Substitutions in a minibinder against a DUF6292 domain-containing protein

The target is a DUF6292 domain-containing protein from Actinomycetota.

Target sequence: MTDHREPLEHPDSWVDAARNYMTQSVHALLQRGLGIDRSWLDPSDPRDATVVLADTRALVWDEVTGWRIGRFGSGAQGVRTALEGAVHLGGGPLPPPAELARRVARGTAGPRREYRSYADSDGFDEVLRRY

Starting binder sequence: DIARIVENALGSIRRRLEGENSGSKLRLLRILKSKRSIDERGRPVYVARLKLRRTRNGVSDTIEVRARFVHDERYPRYYKLTELEQ

Predicted starting complex, target first:
Amino acid sequence: MTDHREPLEHPDSWVDAARNYMTQSVHALLQRGLGIDRSWLDPSDPRDATVVLADTRALVWDEVTGWRIGRFGSGAQGVRTALEGAVHLGGGPLPPPAELARRVARGTAGPRREYRSYADSDGFDEVLRRY
Amino acid sequence: DIARIVENALGSIRRRLEGENSGSKLRLLRILKSKRSIDERGRPVYVARLKLRRTRNGVSDTIEVRARFVHDERYPRYYKLTELEQ
């Protein structure tokens, strides 16, 4: 496991589309004083990403349910992360990075929701790529 | 571990079979065959015949595919889908 705080470029371009959003999210968390140990992209379907914080918590994002936070239970690049005591943060599937960081800092909670379906084109990839 | 490699690649398999906008969901039912080898550049390779469940709007069918996966050194647990044949 490398100590990259920002996710590395992913060889699958569809997965890599999330890299900039995740990088900006890492930066927003750092700006709020949250220490970050490492992050990664994948697995996919849905696309998933993990940010492990220096304080034993982790954040998980996926393109369907957005962000959740909890104590890091298990996970590694290529394996879906399990969180203990997971709490969804709300804010939709792609909250602005500053809003994500604010929600983490405030401990904001929301219900688990599935914000997206693959059955319809919803412009999500176009928005994701603009970050 | 071929099962993990396949699970991680289900999105790539779906996109190759049905395009980027597919509403289908794939699930691995069974690995029918698999073979591990090394390519000419020394990279680990798996070739596997897979039985998959495909579901869209509550309607399911079963498909078989042959897939080839090649290790990518930039992501140590990642095998890239390089060939797919239905």

Nothing here is measured in a laboratory; every structure and outcome is a computed prediction.

The first trial makes A3E+K35E in the binder's first helix and first strand, where neither Ala3 nor Lys35 steadily touches the target. Predicted binding is much stronger, and the variant becomes the current lead. The glutamates make no lasting contact either, but binder Arg15 gains a salt bridge to target Asp45, binder Asn21 settles against target Asp120, and binder Ser22 forms a backbone hydrogen bond with target Ala119. The benefit appears indirect and cannot be assigned to either substitution.

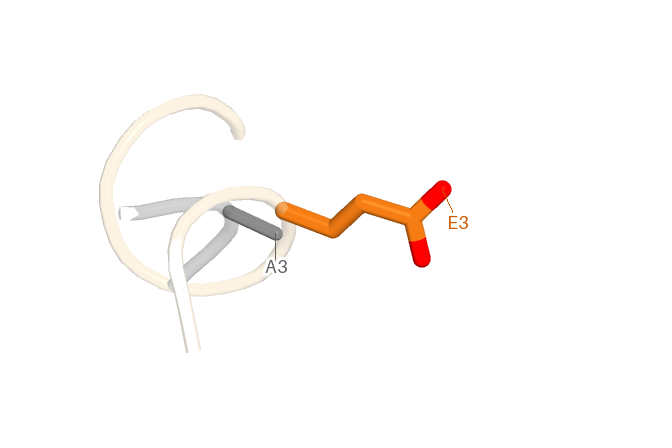
The A3E site, with the old side chain gray and the new one orange; target residues, blue in close-ups, are too distant to appear. Each close-up shows one of several predicted models, with close polar atoms joined by dashes; the text counts only contacts that most of the models share.

Y75T changes a binder loop tyrosine that rests against target Leu8, Pro11 and Gln77 and hydrogen-bonds to the backbone of Glu9. The variant ranks far worse than the current lead. Thr75 retains only Gln77, and the contacts gained in the first trial disappear, although binder Glu20 now pairs with target Arg129. Threonine is probably too short to span the surface the ring covers.

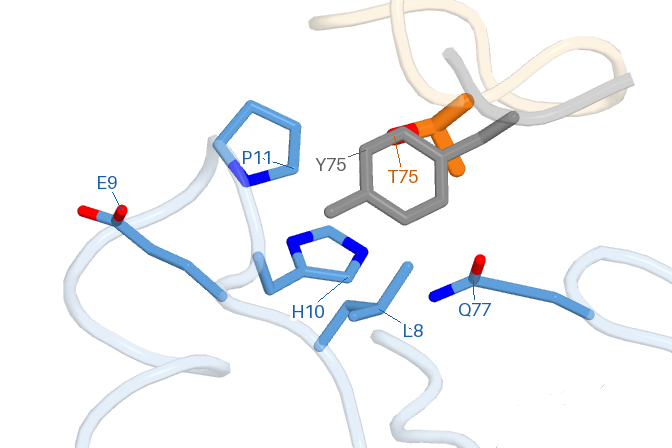
Y75T beside target Leu8, Glu9, His10, Pro11 and Gln77.

R15N+D72I alters the binder's helix and a loop. Arg15 forms salt bridges with target Asp12 and Asp45, lies against Trp14 and hydrogen-bonds to Ser44, while binder Asp72 grazes target Pro11. Predicted binding is much weaker, and the binder cannot be placed reliably. Removing a positive charge from between two carboxylates is a plausible cause, though the two substitutions are not separated.

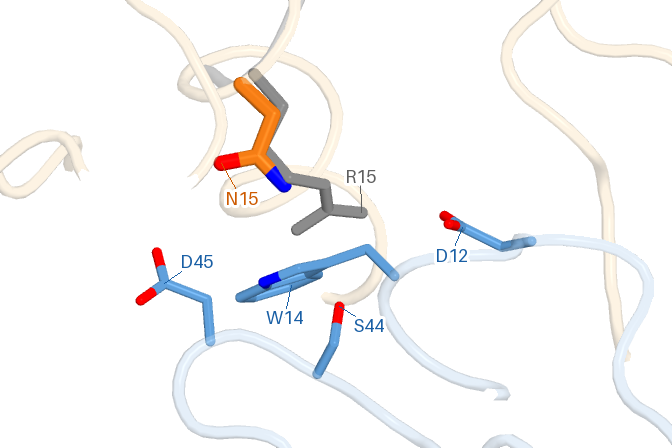
R15N with target Asp12, Trp14, Ser44 and Asp45.

E20T+Y78K replaces two binder loop residues: Glu20, which touches target Trp14 and sits near the similarly charged Asp125, and Tyr78, which covers target His10 and Pro11. This pair ranks far worse, with no dependable bound arrangement. Loss of the aromatic ring may contribute, but either substitution could be responsible.

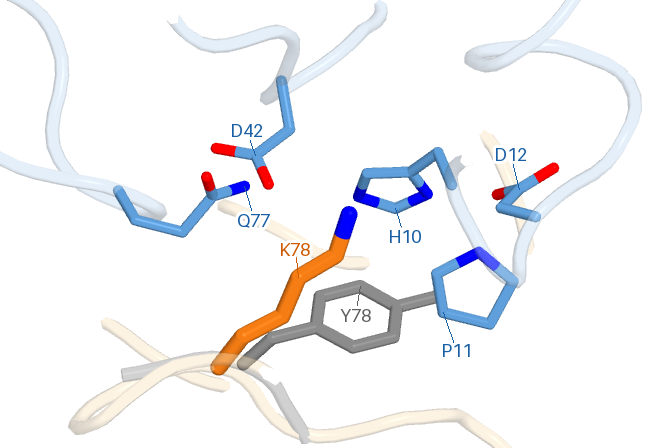
Y78K, laid onto the earlier design's pose, with target His10, Pro11, Asp12, Asp42 and Gln77.

S22N changes the binder loop serine whose backbone bonds to that of target Ala119. The result is much weaker predicted binding. Asn22 only brushes target Tyr118, and the binder loses contacts with target Asp45, Trp14 and Asp120. Even a backbone bond can depend on the side chain, and serine may support the loop shape this one requires.

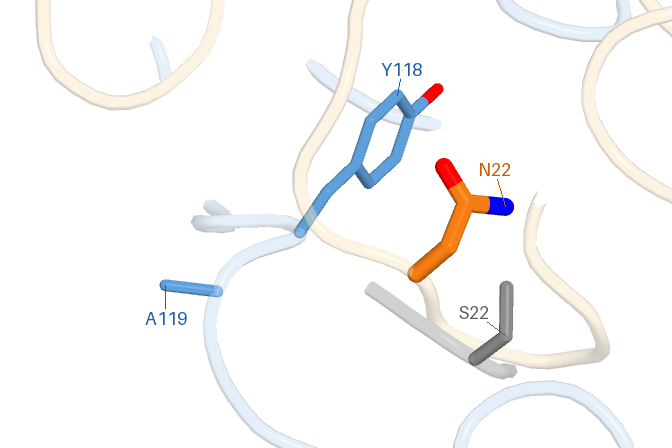
S22N near target Tyr118 and Ala119.

In the binder helix, S12A removes a hydroxyl from a residue that hydrogen-bonds to target Asp12. The design ranks better and is carried forward as the current lead. Ala12 makes only marginal contact with that aspartate. Alanine's greater preference for helices may outweigh the lost bond, since polar groups at a surface can often bond to water instead.

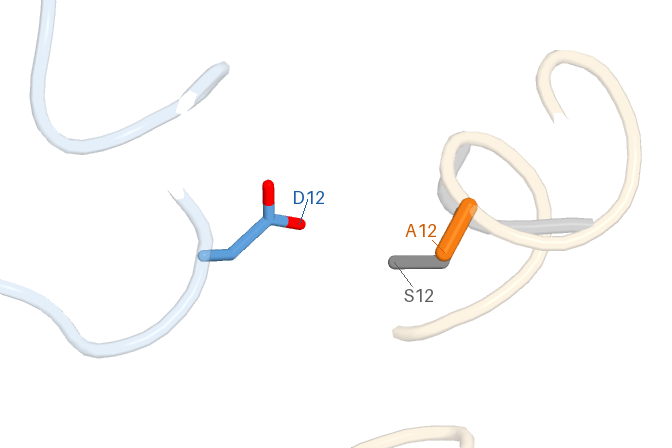
S12A next to target Asp12.

Y78S takes away the binder loop ring lying on target His10 and Pro11. Against the current lead, predicted binding is far weaker. Ser78 just reaches target Asp42, Gln77 and Gly78, and binder Tyr75 also loses target His10, although binder Arg15 gains a hydrogen bond to target Ser44. The two tyrosines seem to support one another on this patch.

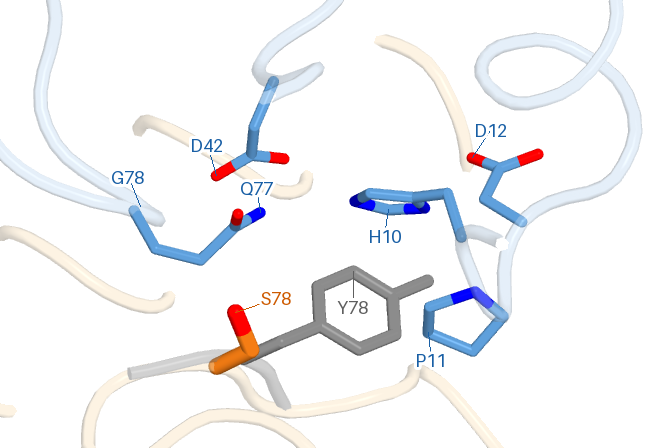
Y78S among target His10, Pro11, Asp12, Asp42, Gln77 and Gly78.

G11H adds a side chain to the binder helix where Gly11 lightly meets target Ser44 and Asp45. It ranks far worse. His11 touches target Trp14 and hydrogen-bonds to Asp12, Ser44 and, through its backbone, Asp45, but binder Arg15 loses its salt bridge to that last residue. The histidine probably competes for the arginine's partners, so added contacts need not improve a design.

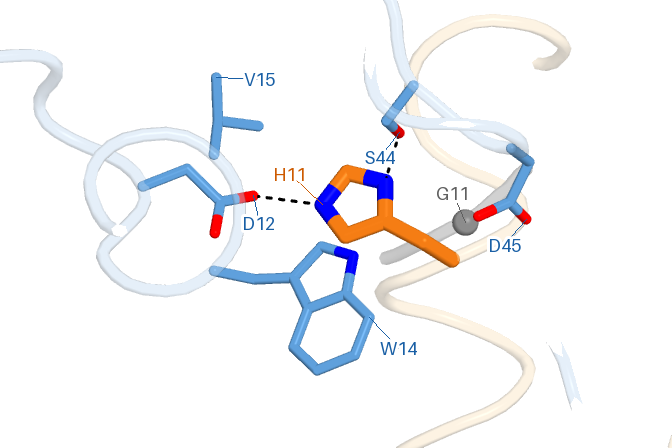
G11H with target Asp12, Trp14, Val15, Ser44 and Asp45.

R14N replaces another arginine of the binder helix, also paired with target Asp45. Predicted binding becomes much weaker, and the binder's position is uncertain. Short, neutral asparagine presumably cannot supply the reach and charge that the salt bridge needs.

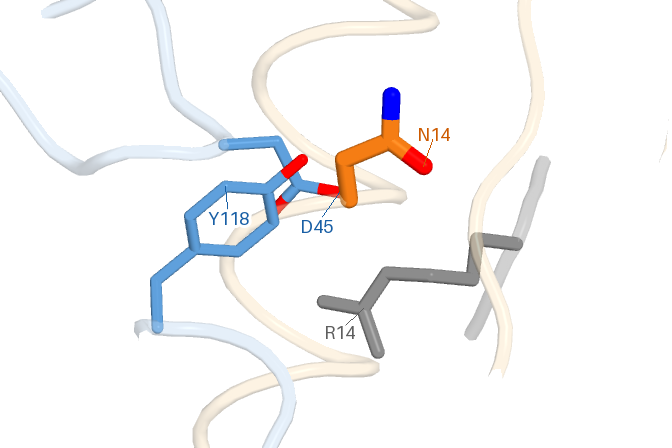
R14N, laid onto the earlier design's pose, with target Asp45 and Tyr118.

Y78E puts a carboxylate where binder Tyr78 meets target His10 and Pro11. The variant ranks far worse and yields no trustworthy placement. Together with the serine result, this suggests that the patch favors a broad ring over a small or charged side chain.

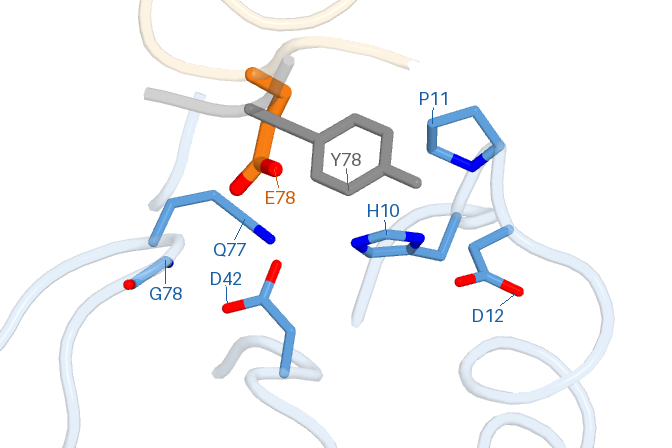
Y78E with target His10, Pro11, Asp12, Asp42, Gln77 and Gly78.

E20P changes the binder loop glutamate that leans on target Trp14 near Asp125. Predicted binding is stronger, making this the current lead. Pro20 keeps the tryptophan contact, binder Arg14 now lies against target Tyr118, and binder Arg15 hydrogen-bonds to target Ser44. Proline likely helps by removing charge repulsion and stiffening the loop. The earlier threonine also removes the charge, but Y78K may mask any benefit there.

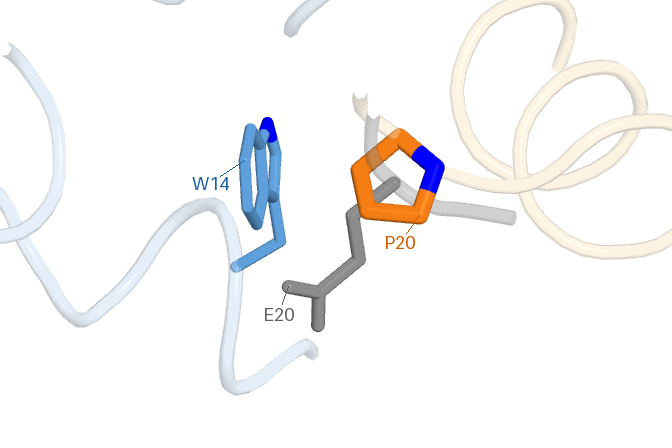
E20P beside target Trp14.

P76V replaces a binder loop proline that has no persistent target contact. It ranks far worse than the current lead. Val76 finds no steady partner either, while binder Arg15 loses target Ser44 and binder Lys25 loses target Ser117 and Ala119. Local contacts do not explain this; proline may shape the loop carrying both tyrosines and so influence how the binder sits.

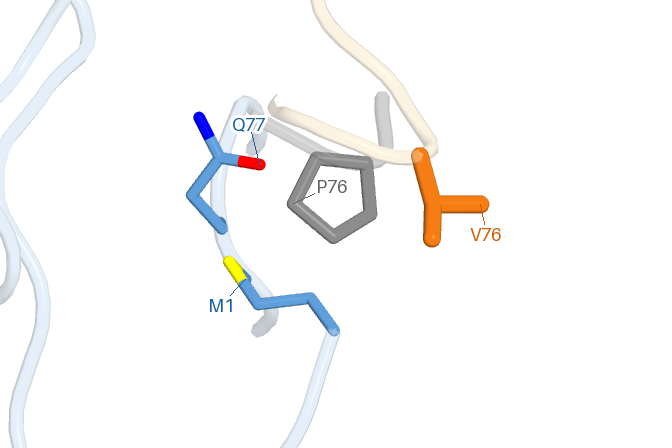
P76V with target Met1 and Gln77.

Near the start of the binder helix, R4M replaces an arginine resting on target Val79. Much weaker predicted binding follows. Met4 only skims target Gly78 and Val79, and binder Arg15, Pro20 and Asn21 lose contacts with target Ser44, Trp14 and Asp120, respectively. Although valine is hydrophobic, arginine's length or charge apparently matters more than a nonpolar match.

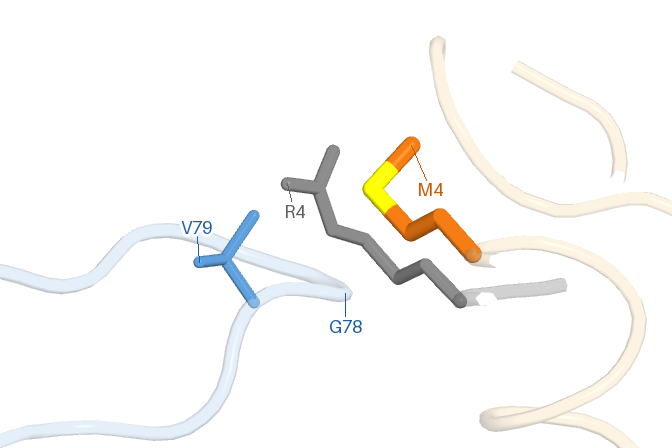
R4M near target Gly78 and Val79.

R14Y exchanges the binder helix arginine that pairs with target Asp45 and now lies along Tyr118 and Ala119. The design ranks far worse. Tyr14 holds no steady contact, and the binder loses interactions with target Pro43, Ser44 and Ser117 despite new ones with Glu9 and Asp12. As with asparagine, the missing long, positive side chain is the likely cause.

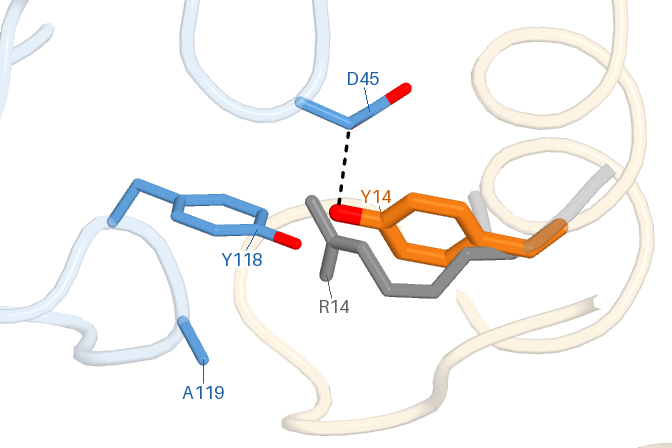
R14Y with target Asp45, Tyr118 and Ala119.

D72I+Y78H alters two binder loop residues touching target Pro11, with Tyr78 also meeting target His10. Predicted binding is far weaker, and no reliable complex emerges. Histidine may be a poor substitute for the larger ring, but D72I is never tried alone and could share the blame.

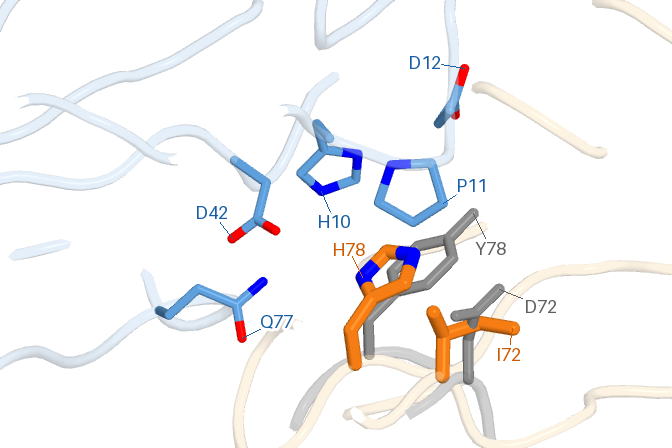
D72I+Y78H with target His10, Pro11, Asp12, Asp42 and Gln77.

R77L changes a binder loop arginine in glancing contact with target Ala76, Gln77 and Val79. This variant ranks far worse. Leu77 touches the same residues just as lightly, so the contacts leave the result unexplained.

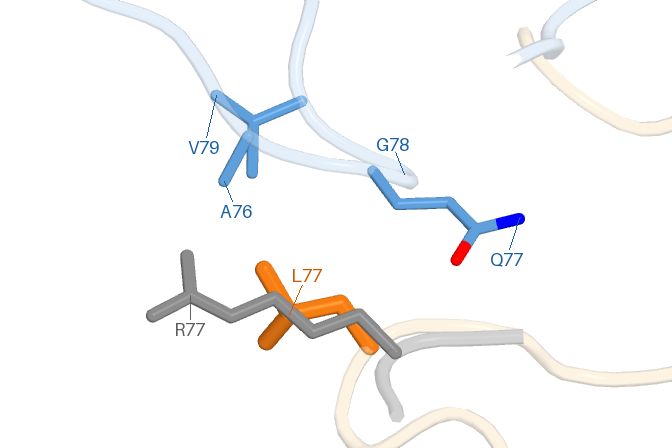
R77L beside target Ala76, Gln77, Gly78 and Val79.

The best design overall carries A3E+K35E+S12A+E20P. It ranks far better than the start, and its interface is predicted with confidence.

Final binder sequence: DIERIVENALGAIRRRLEGPNSGSKLRLLRILKSERSIDERGRPVYVARLKLRRTRNGVSDTIEVRARFVHDERYPRYYKLTELEQ

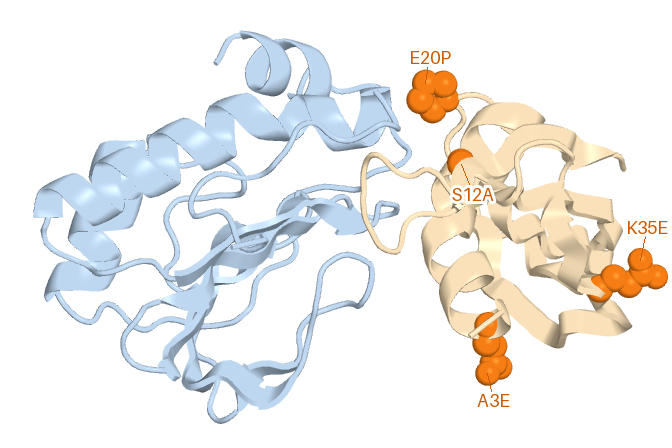
The final complex, with the target pale blue, the binder pale orange and side chains that differ from the start as orange spheres.

Against this target, the predictions favor a binder helix with long, positive side chains: Arg14 for target Asp45, and Arg15 for both target Asp12 and Asp45. They also favor the broad rings of binder Tyr75 and Tyr78 over target His10 and Pro11. Binder Arg4 and Asn8 meet target Val79 and Gly78, while the binder stretch from Asn21 to Lys25 follows target Ser117 to Ser121, partly through backbone bonds.

Around these contacts, the preferred binder has small residues at 11 and 12, proline at 20 against target Trp14, serine at 22, and the glutamate pair at 3 and 35. The predictions argue against removing the interface arginines or tyrosines, crowding binder Arg15, or placing negative charge near target Asp125. They also favor keeping binder Pro76 and Arg77, which matter despite having little direct contact with the target.